# A nanobody against a Streptomyces DUF5133 protein

The target is a DUF5133 domain-containing protein from Streptomyces: MITPQPQILRALLARYADARIMQFENDTAANRSVLDDIAYTLCVTTGTCGIEEALATADDFLAGQQRAARAPRLSAPDTTPVSPTLAA

The starting binder is a nanobody of 126 residues: EVQLVESGGGLVQAGGSLRLFCAASGFTVSDYLMAWLRQAPGKRREWVADIDVDGTTRYADSVKDRFTISRDNAKNTVSLQMNSLKPEDTAIYFCARLYGGFFPYLAPYPFFYGYWGQGTQVTVSS

The site is largely helical. One side is hydrophobic, formed by the target's Leu13, Tyr16, Ala17, Ile21 and Phe24, along with Arg20. The binder covers it with Phe102, Leu106, Tyr109, Phe111 and Phe112, all from its long CDR3 loop. On the other side, the target's Asp59 forms a salt bridge with binder Arg97 and a hydrogen bond with the backbone of binder Gly100, while binder Tyr99 lies across target Leu55, Ala56 and Asp59. From CDR1, Asp31 pairs with target Arg67 and Tyr32 rests on target Ala63.

Numbering is sequential along each chain and follows no antibody scheme. All structures and effects on binding described here are computed, and none is measured.

## The front of CDR3

The first mutant, Gly100Asp, is far less likely to bind than the start, by the model. The glycine backbone hydrogen-bonds to target Asp59, whereas the mutant cannot be placed reliably. An aspartate here probably crowds a close approach and brings two negative charges together.

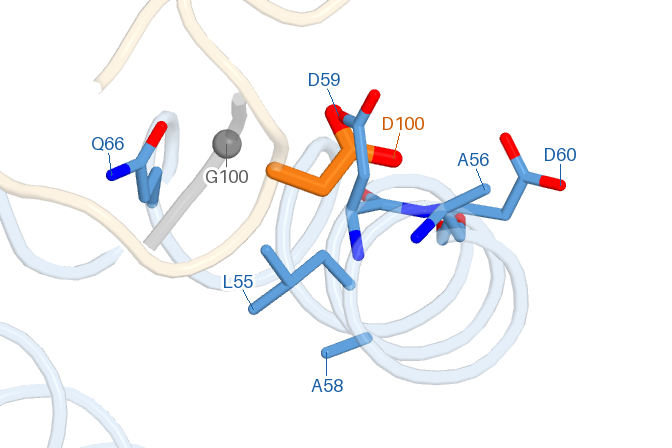
Gly100Asp laid onto the earlier pose, with the old residue gray, the new one orange and target residues, including Leu55, Asp59 and Asp60, blue. Dashes in these pictures mark polar contacts in a single prediction; the text follows the consensus of the predictions, so the two can differ.

Tyr105Pro, also made from the start, gives a much lower predicted affinity. The tyrosine has no lasting contact with the target, yet the mutant yields no trustworthy complex. Since proline restricts the backbone and removes an amide hydrogen, it may distort the loop.

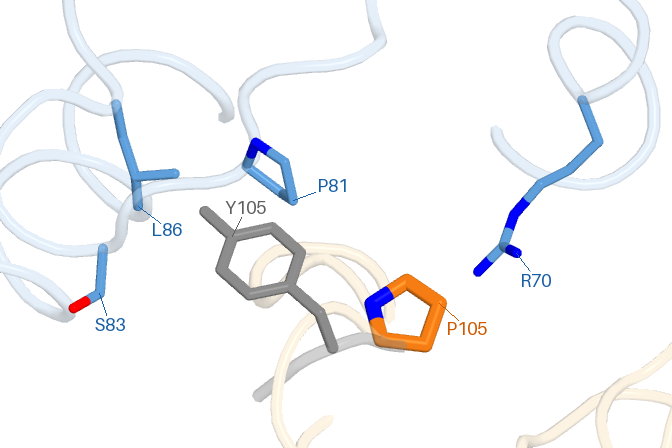
Tyr105Pro laid onto the earlier pose, with target Arg70, Pro81, Ser83 and Leu86.

Phe103Gly is computed to be favorable and becomes the best design so far. Neither residue holds a contact with the target, but the binder shifts and its Phe102 leaves target Tyr16. The contacts do not explain the gain, although glycine may let the loop settle more comfortably.

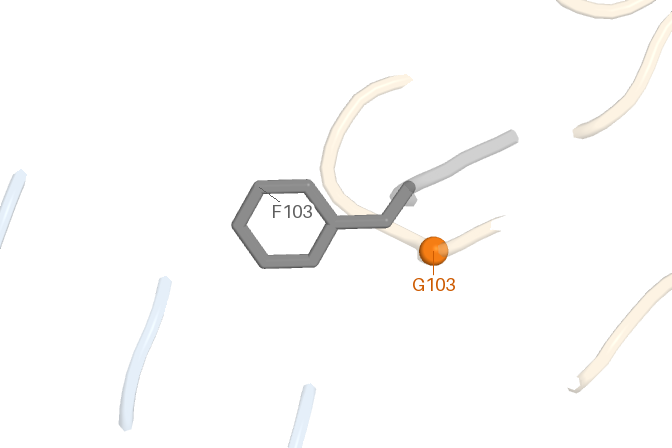
Phe103Gly, with no target residue near enough to be drawn.

With Gly103 carried forward, Tyr99Gly and Phe102Tyr together make the modelled interaction much weaker. Beforehand, binder Tyr99 covers target Leu55 and Ala56, and binder Phe102 sits against target Leu13, Ala17 and Leu55. Afterwards the model finds no convincing arrangement. Removing one ring and making the other more polar could both be costly.

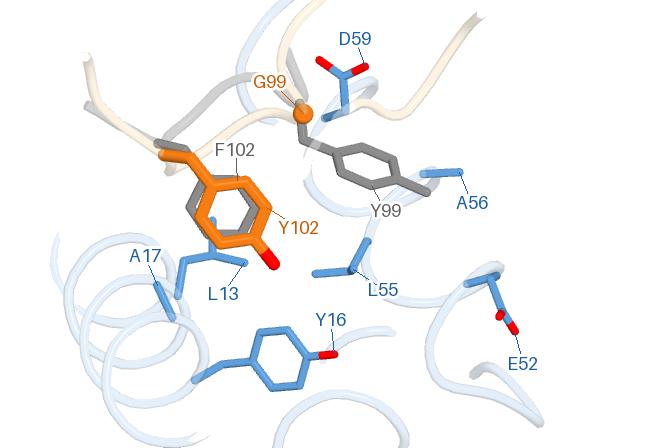
Tyr99Gly and Phe102Tyr laid onto the earlier pose, near target Leu13, Ala17, Leu55 and Ala56.

## The aromatic rings against the helices

The mutant combining Pro108Arg and Tyr109Trp is superior by the score, and both changes join Gly103 in the best design so far. Binder position 108 makes no persistent contact as either residue, while Trp109 meets target Ile21 and Phe24 just as the tyrosine does. The larger ring may cover that hydrophobic patch better, or losing the proline may relax the loop. Neither change can be credited alone.

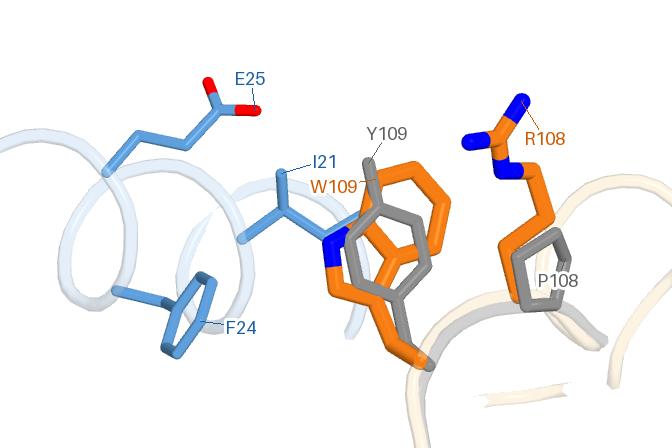
Pro108Arg and Tyr109Trp, with target Ile21, Phe24 and Glu25.

Next come Tyr99Phe and Trp109Ser, and predicted affinity is far lower. The binder's Tyr99 contacts with target Leu55 and Ala56, and its Trp109 contacts with target Ile21 and Phe24, give way to an uncertain complex. Serine seems too small and polar to replace an indole, though the missing hydroxyl at position 99 may also matter.

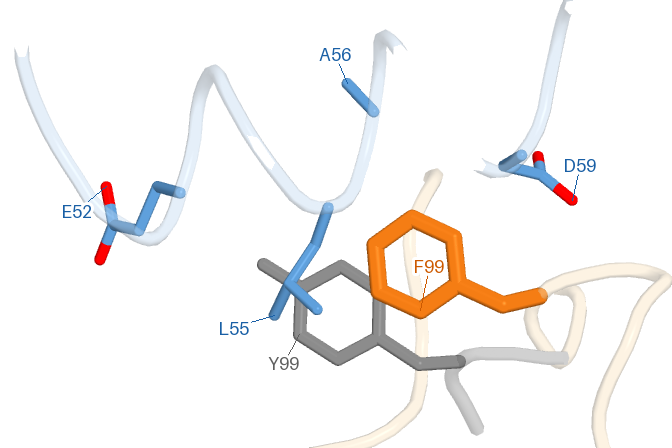
Tyr99Phe, with target Glu52, Leu55, Ala56 and Asp59.

Phe102Tyr on its own is inferior by the score. The ring stays against target Leu13 and Ala17 and adds a hydrogen bond to the Leu13 backbone, but it loses target Leu55. Neighboring contacts rearrange too, with binder Phe112 leaving target Tyr16. The new bond apparently does not repay the cost of fitting a hydroxyl into hydrophobic surroundings.

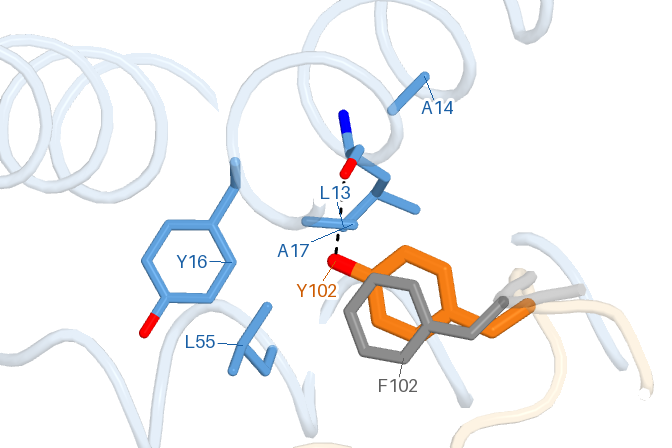
Phe102Tyr among target Leu13, Ala14, Tyr16, Ala17 and Leu55.

With Tyr115Phe, the modelled interaction gets weaker. The tyrosine, at the end of CDR3, grazes target Ala56, Asp59 and Asp60, whereas phenylalanine brushes only Asp59. The binder moves, and its Asp31 gains a salt bridge to target Arg67. I suspect the hydroxyl suits this acidic edge, light as the contact is.

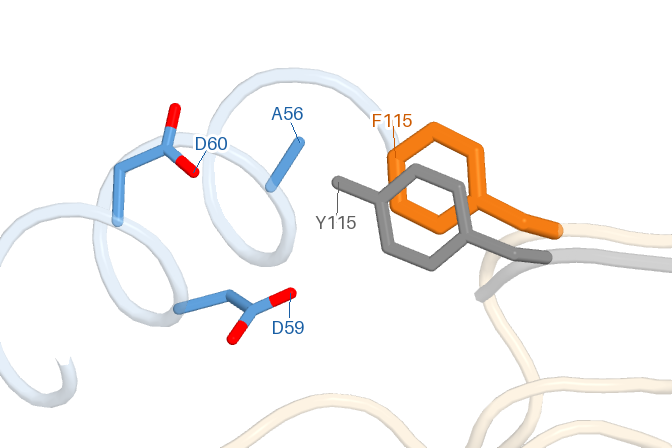
Tyr115Phe beside target Ala56, Asp59 and Asp60.

Phe102Met is computed to be strongly unfavorable. The phenyl ring sits against target Leu13, Ala17 and Leu55, but methionine lies against target Leu74 instead. A flexible chain, however hydrophobic, seems a poor substitute for a flat, rigid ring.

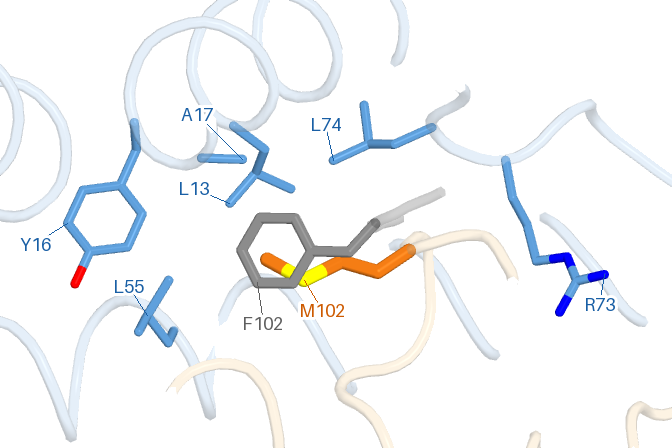
Phe102Met, with target Leu13, Ala17, Leu55 and Leu74.

The Phe102Ile mutant is much less likely to bind, by the model. Isoleucine only skims target Leu13 and Ala17 and misses Leu55. In addition, binder Leu106 loses target Ala17, and binder Phe112 loses target Tyr16. The short, branched side chain probably cannot cover the same surface, which again argues for a ring.

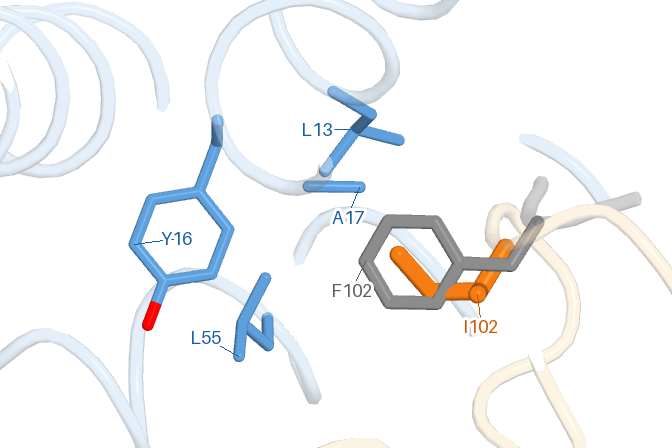
Phe102Ile, with target Leu13, Tyr16, Ala17 and Leu55.

## The middle of the site and its flanks

Gly101Phe makes the modelled interaction stronger and is carried forward in the best design so far. Glycine scarcely reaches target Leu13 and Leu62, whereas the new ring nestles among target Leu13, Ala58, Asp59, Leu62 and Leu74. It appears to fill a mostly hydrophobic hollow.

A loop of the target is drawn in as well. Binder Phe101 and Gly103 both form backbone-to-backbone hydrogen bonds with target Leu74, and binder Leu106 gains target Ser75. In exchange, binder Phe102 gives up target Leu13 and Leu55, and binder Tyr99 trades target Ala56 for Asp59.

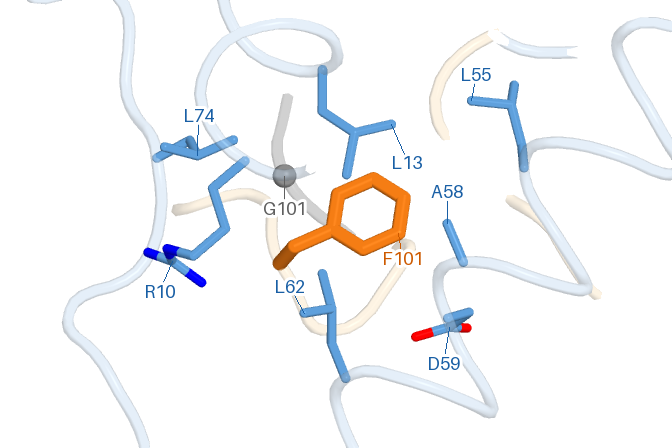
Gly101Phe, with target Leu13, Ala58, Asp59, Leu62 and Leu74.

On this background, Asp31Leu with Leu106Arg is far inferior by the score. Binder position 31 has no stable contact either way, while arginine at 106 loses the leucine's hold on target Ser75 and Ala76. The binder shifts, breaking both its Phe101 hydrogen bond to target Leu74 and a salt bridge between its Asp52 and target Arg73. A long, charged side chain may unsettle the target's loop, but neither change is tested alone.

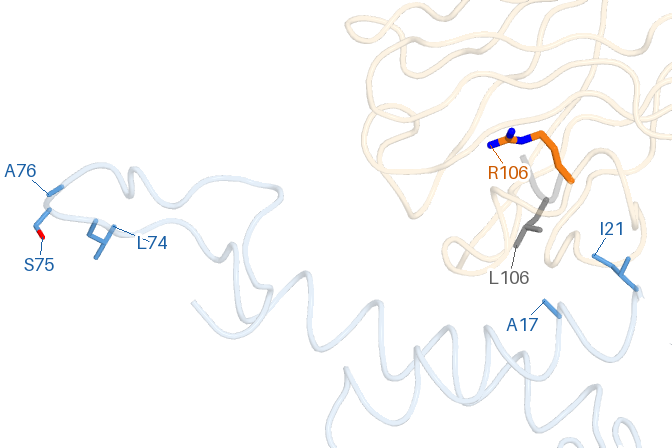
Leu106Arg, with target Ala17, Ile21, Leu74, Ser75 and Ala76.

Val53Ser, in CDR2, leaves predicted affinity about the same, and the best design so far keeps valine. The valine makes only glancing contact with target Arg73, and serine makes no sustained contact at all. There seems to be little here to lose.

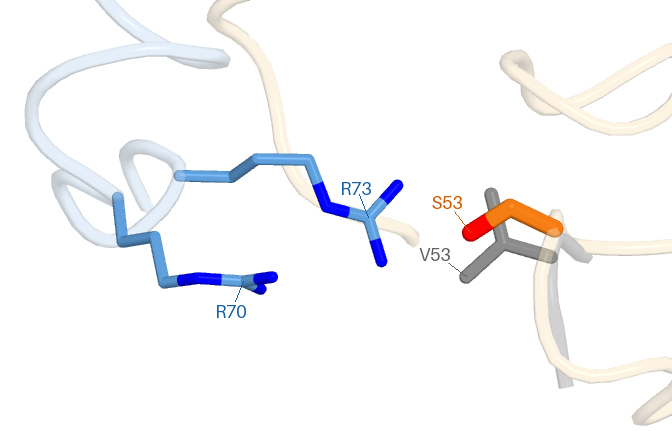
Val53Ser, with target Arg70 and Arg73.

For Tyr115Lys, predicted affinity is much lower. One might expect lysine to suit target Asp59 and Asp60, which the tyrosine brushes, but it engages neither. The binder moves, losing the salt bridges from its Arg97 to target Asp59 and from its Asp52 to target Arg73. Taken with the phenylalanine mutant, this suggests that the tyrosine's ring and hydroxyl both help set the binder's orientation.

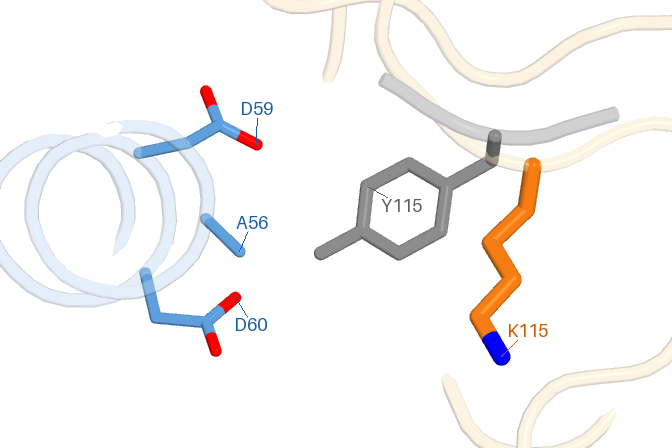
Tyr115Lys beside target Ala56, Asp59 and Asp60.

Pairing Val53Gln with Phe111Gln is computed to be very unfavorable. Binder Gln53 loses the valine's faint contact with target Arg73, while binder Gln111 still lies against target Arg20 and Phe24. Even so, the binder shifts and loses contacts with target Arg73 and Leu74. The tolerance of serine at position 53 casts suspicion on the lost ring at 111, although glutamine at 53 could behave differently.

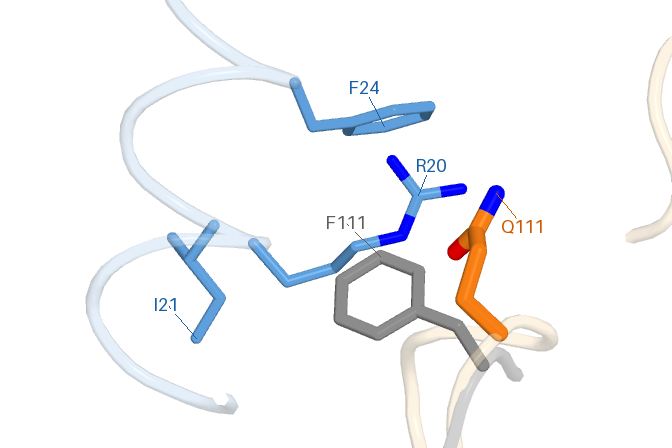
Phe111Gln against target Arg20, Ile21 and Phe24.

## From the base of CDR3 to its tip

With Arg97Tyr, the modelled interaction gets far weaker. The arginine's salt bridge to target Asp59 is replaced by a marginal contact. Binder Tyr32 now rests against that aspartate and hydrogen-bonds to it, but a neutral partner apparently cannot stand in for the charge pair.

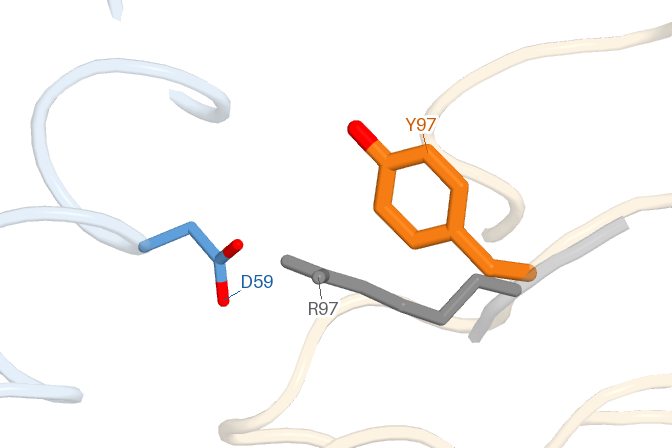
Arg97Tyr beside target Asp59.

Phe102Trp is less likely to bind, by the model. Tryptophan keeps the phenylalanine's contacts with target Ala17 and Leu74 and adds target Leu13 and Tyr16, so the contacts alone do not explain the loss. The indole may be too bulky to sit well. Across the single changes here, other aromatic residues cost less than non-aromatic ones, and none matches phenylalanine.

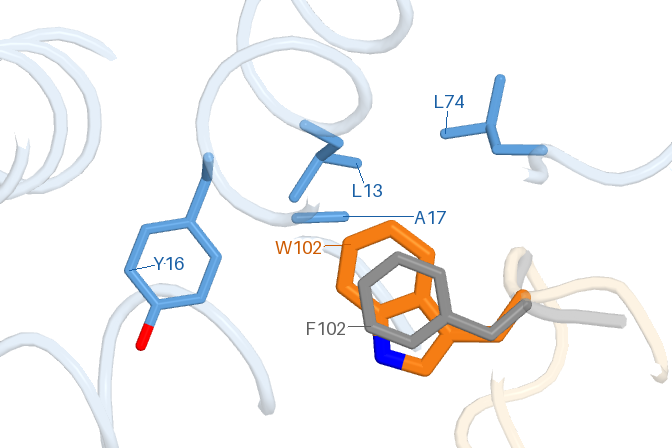
Phe102Trp among target Leu13, Tyr16, Ala17 and Leu74.

The mutant carrying Pro104Asn and Tyr115Glu is greatly inferior by the score. The proline lightly touches target Arg73, and the tyrosine skirts target Ala56, Asp59 and Asp60. With both replaced, the model cannot settle on a placement. Glutamate may be repelled by the aspartates and asparagine may loosen the loop, but the effects cannot be separated.

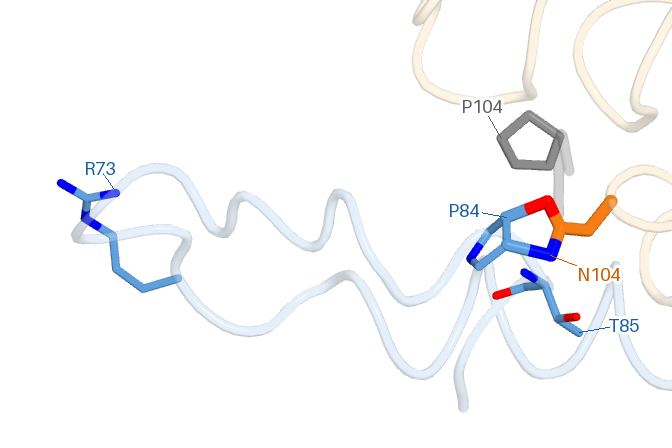
Pro104Asn, with target Arg73, Pro84 and Thr85.

Leu106Ile lowers predicted affinity. Leucine rests on target Ser75 and Ala76, whereas isoleucine makes only fleeting contact with target Ala17 and Ile21. The two residues are alike in size and hydrophobicity, so the likely cause is shape, with isoleucine branching closer to the backbone.

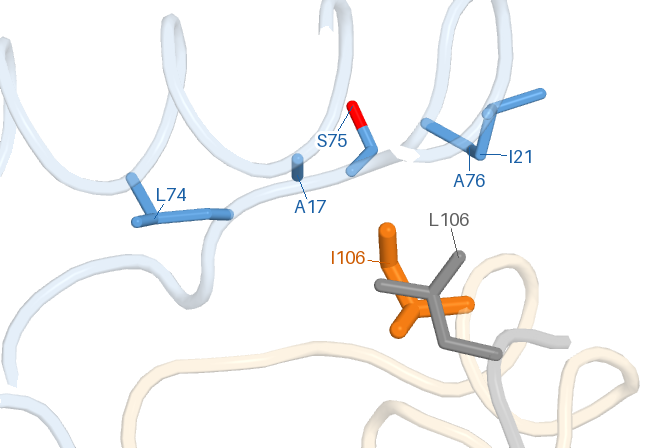
Leu106Ile, with target Ala17, Ile21, Leu74, Ser75 and Ala76.

## The interface as a whole

The best design overall carries Gly101Phe, Phe103Gly, Pro108Arg and Tyr109Trp. It is far superior to the start by the score, and its interface is predicted with confidence.

Its sequence is: EVQLVESGGGLVQAGGSLRLFCAASGFTVSDYLMAWLRQAPGKRREWVADIDVDGTTRYADSVKDRFTISRDNAKNTVSLQMNSLKPEDTAIYFCARLYGFFGPYLARWPFFYGYWGQGTQVTVSS

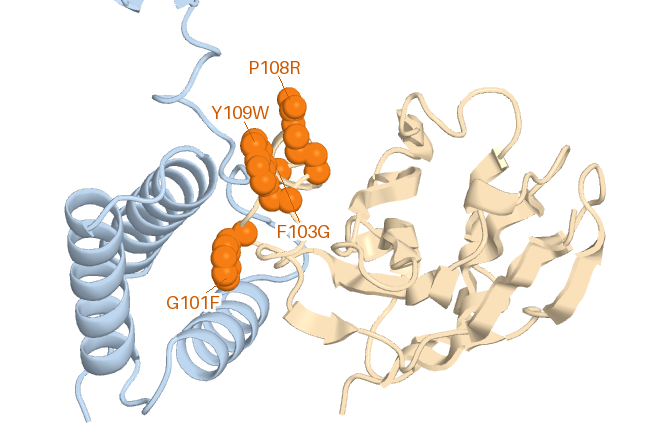
The whole final complex, with the target pale blue, the binder pale orange and the side chains that differ from the start as orange spheres.

The predictions favor a CDR3 that lays aromatic rings along the target's helices. Binder Phe101 occupies the space by target Leu13, Ala58 and Leu62, and position 102 does best as phenylalanine, against target Ala17 and Leu74. The binder's Trp109, Phe111 and Phe112 together cover target Ala17, Arg20, Ile21 and Phe24, though the benefit of Trp109 is seen only in company with binder Arg108.

Around target Asp59, the model favors a binder with a positive charge from Arg97, a close backbone approach at Gly100, and tyrosines at 99 and 115. Along the target's loop, it favors binder Asp52 paired with target Arg73, backbone hydrogen bonds from binder Phe101 and Gly103 to target Leu74, and binder Leu106 against target Ser75 and Ala76.

In the binder, the predictions argue against aspartate at 100, proline at 105, non-aromatic residues at 102, isoleucine at 106, and the loss of Arg97 or Tyr115. Small or polar replacements at 99, 106, 109 and 111 also look risky, although that evidence comes from paired changes. Residues with little direct contact deserve care too: position 53 tolerates serine, but changes at 103, 105 and 115 all alter predicted binding, probably through the way CDR3 is shaped and presented.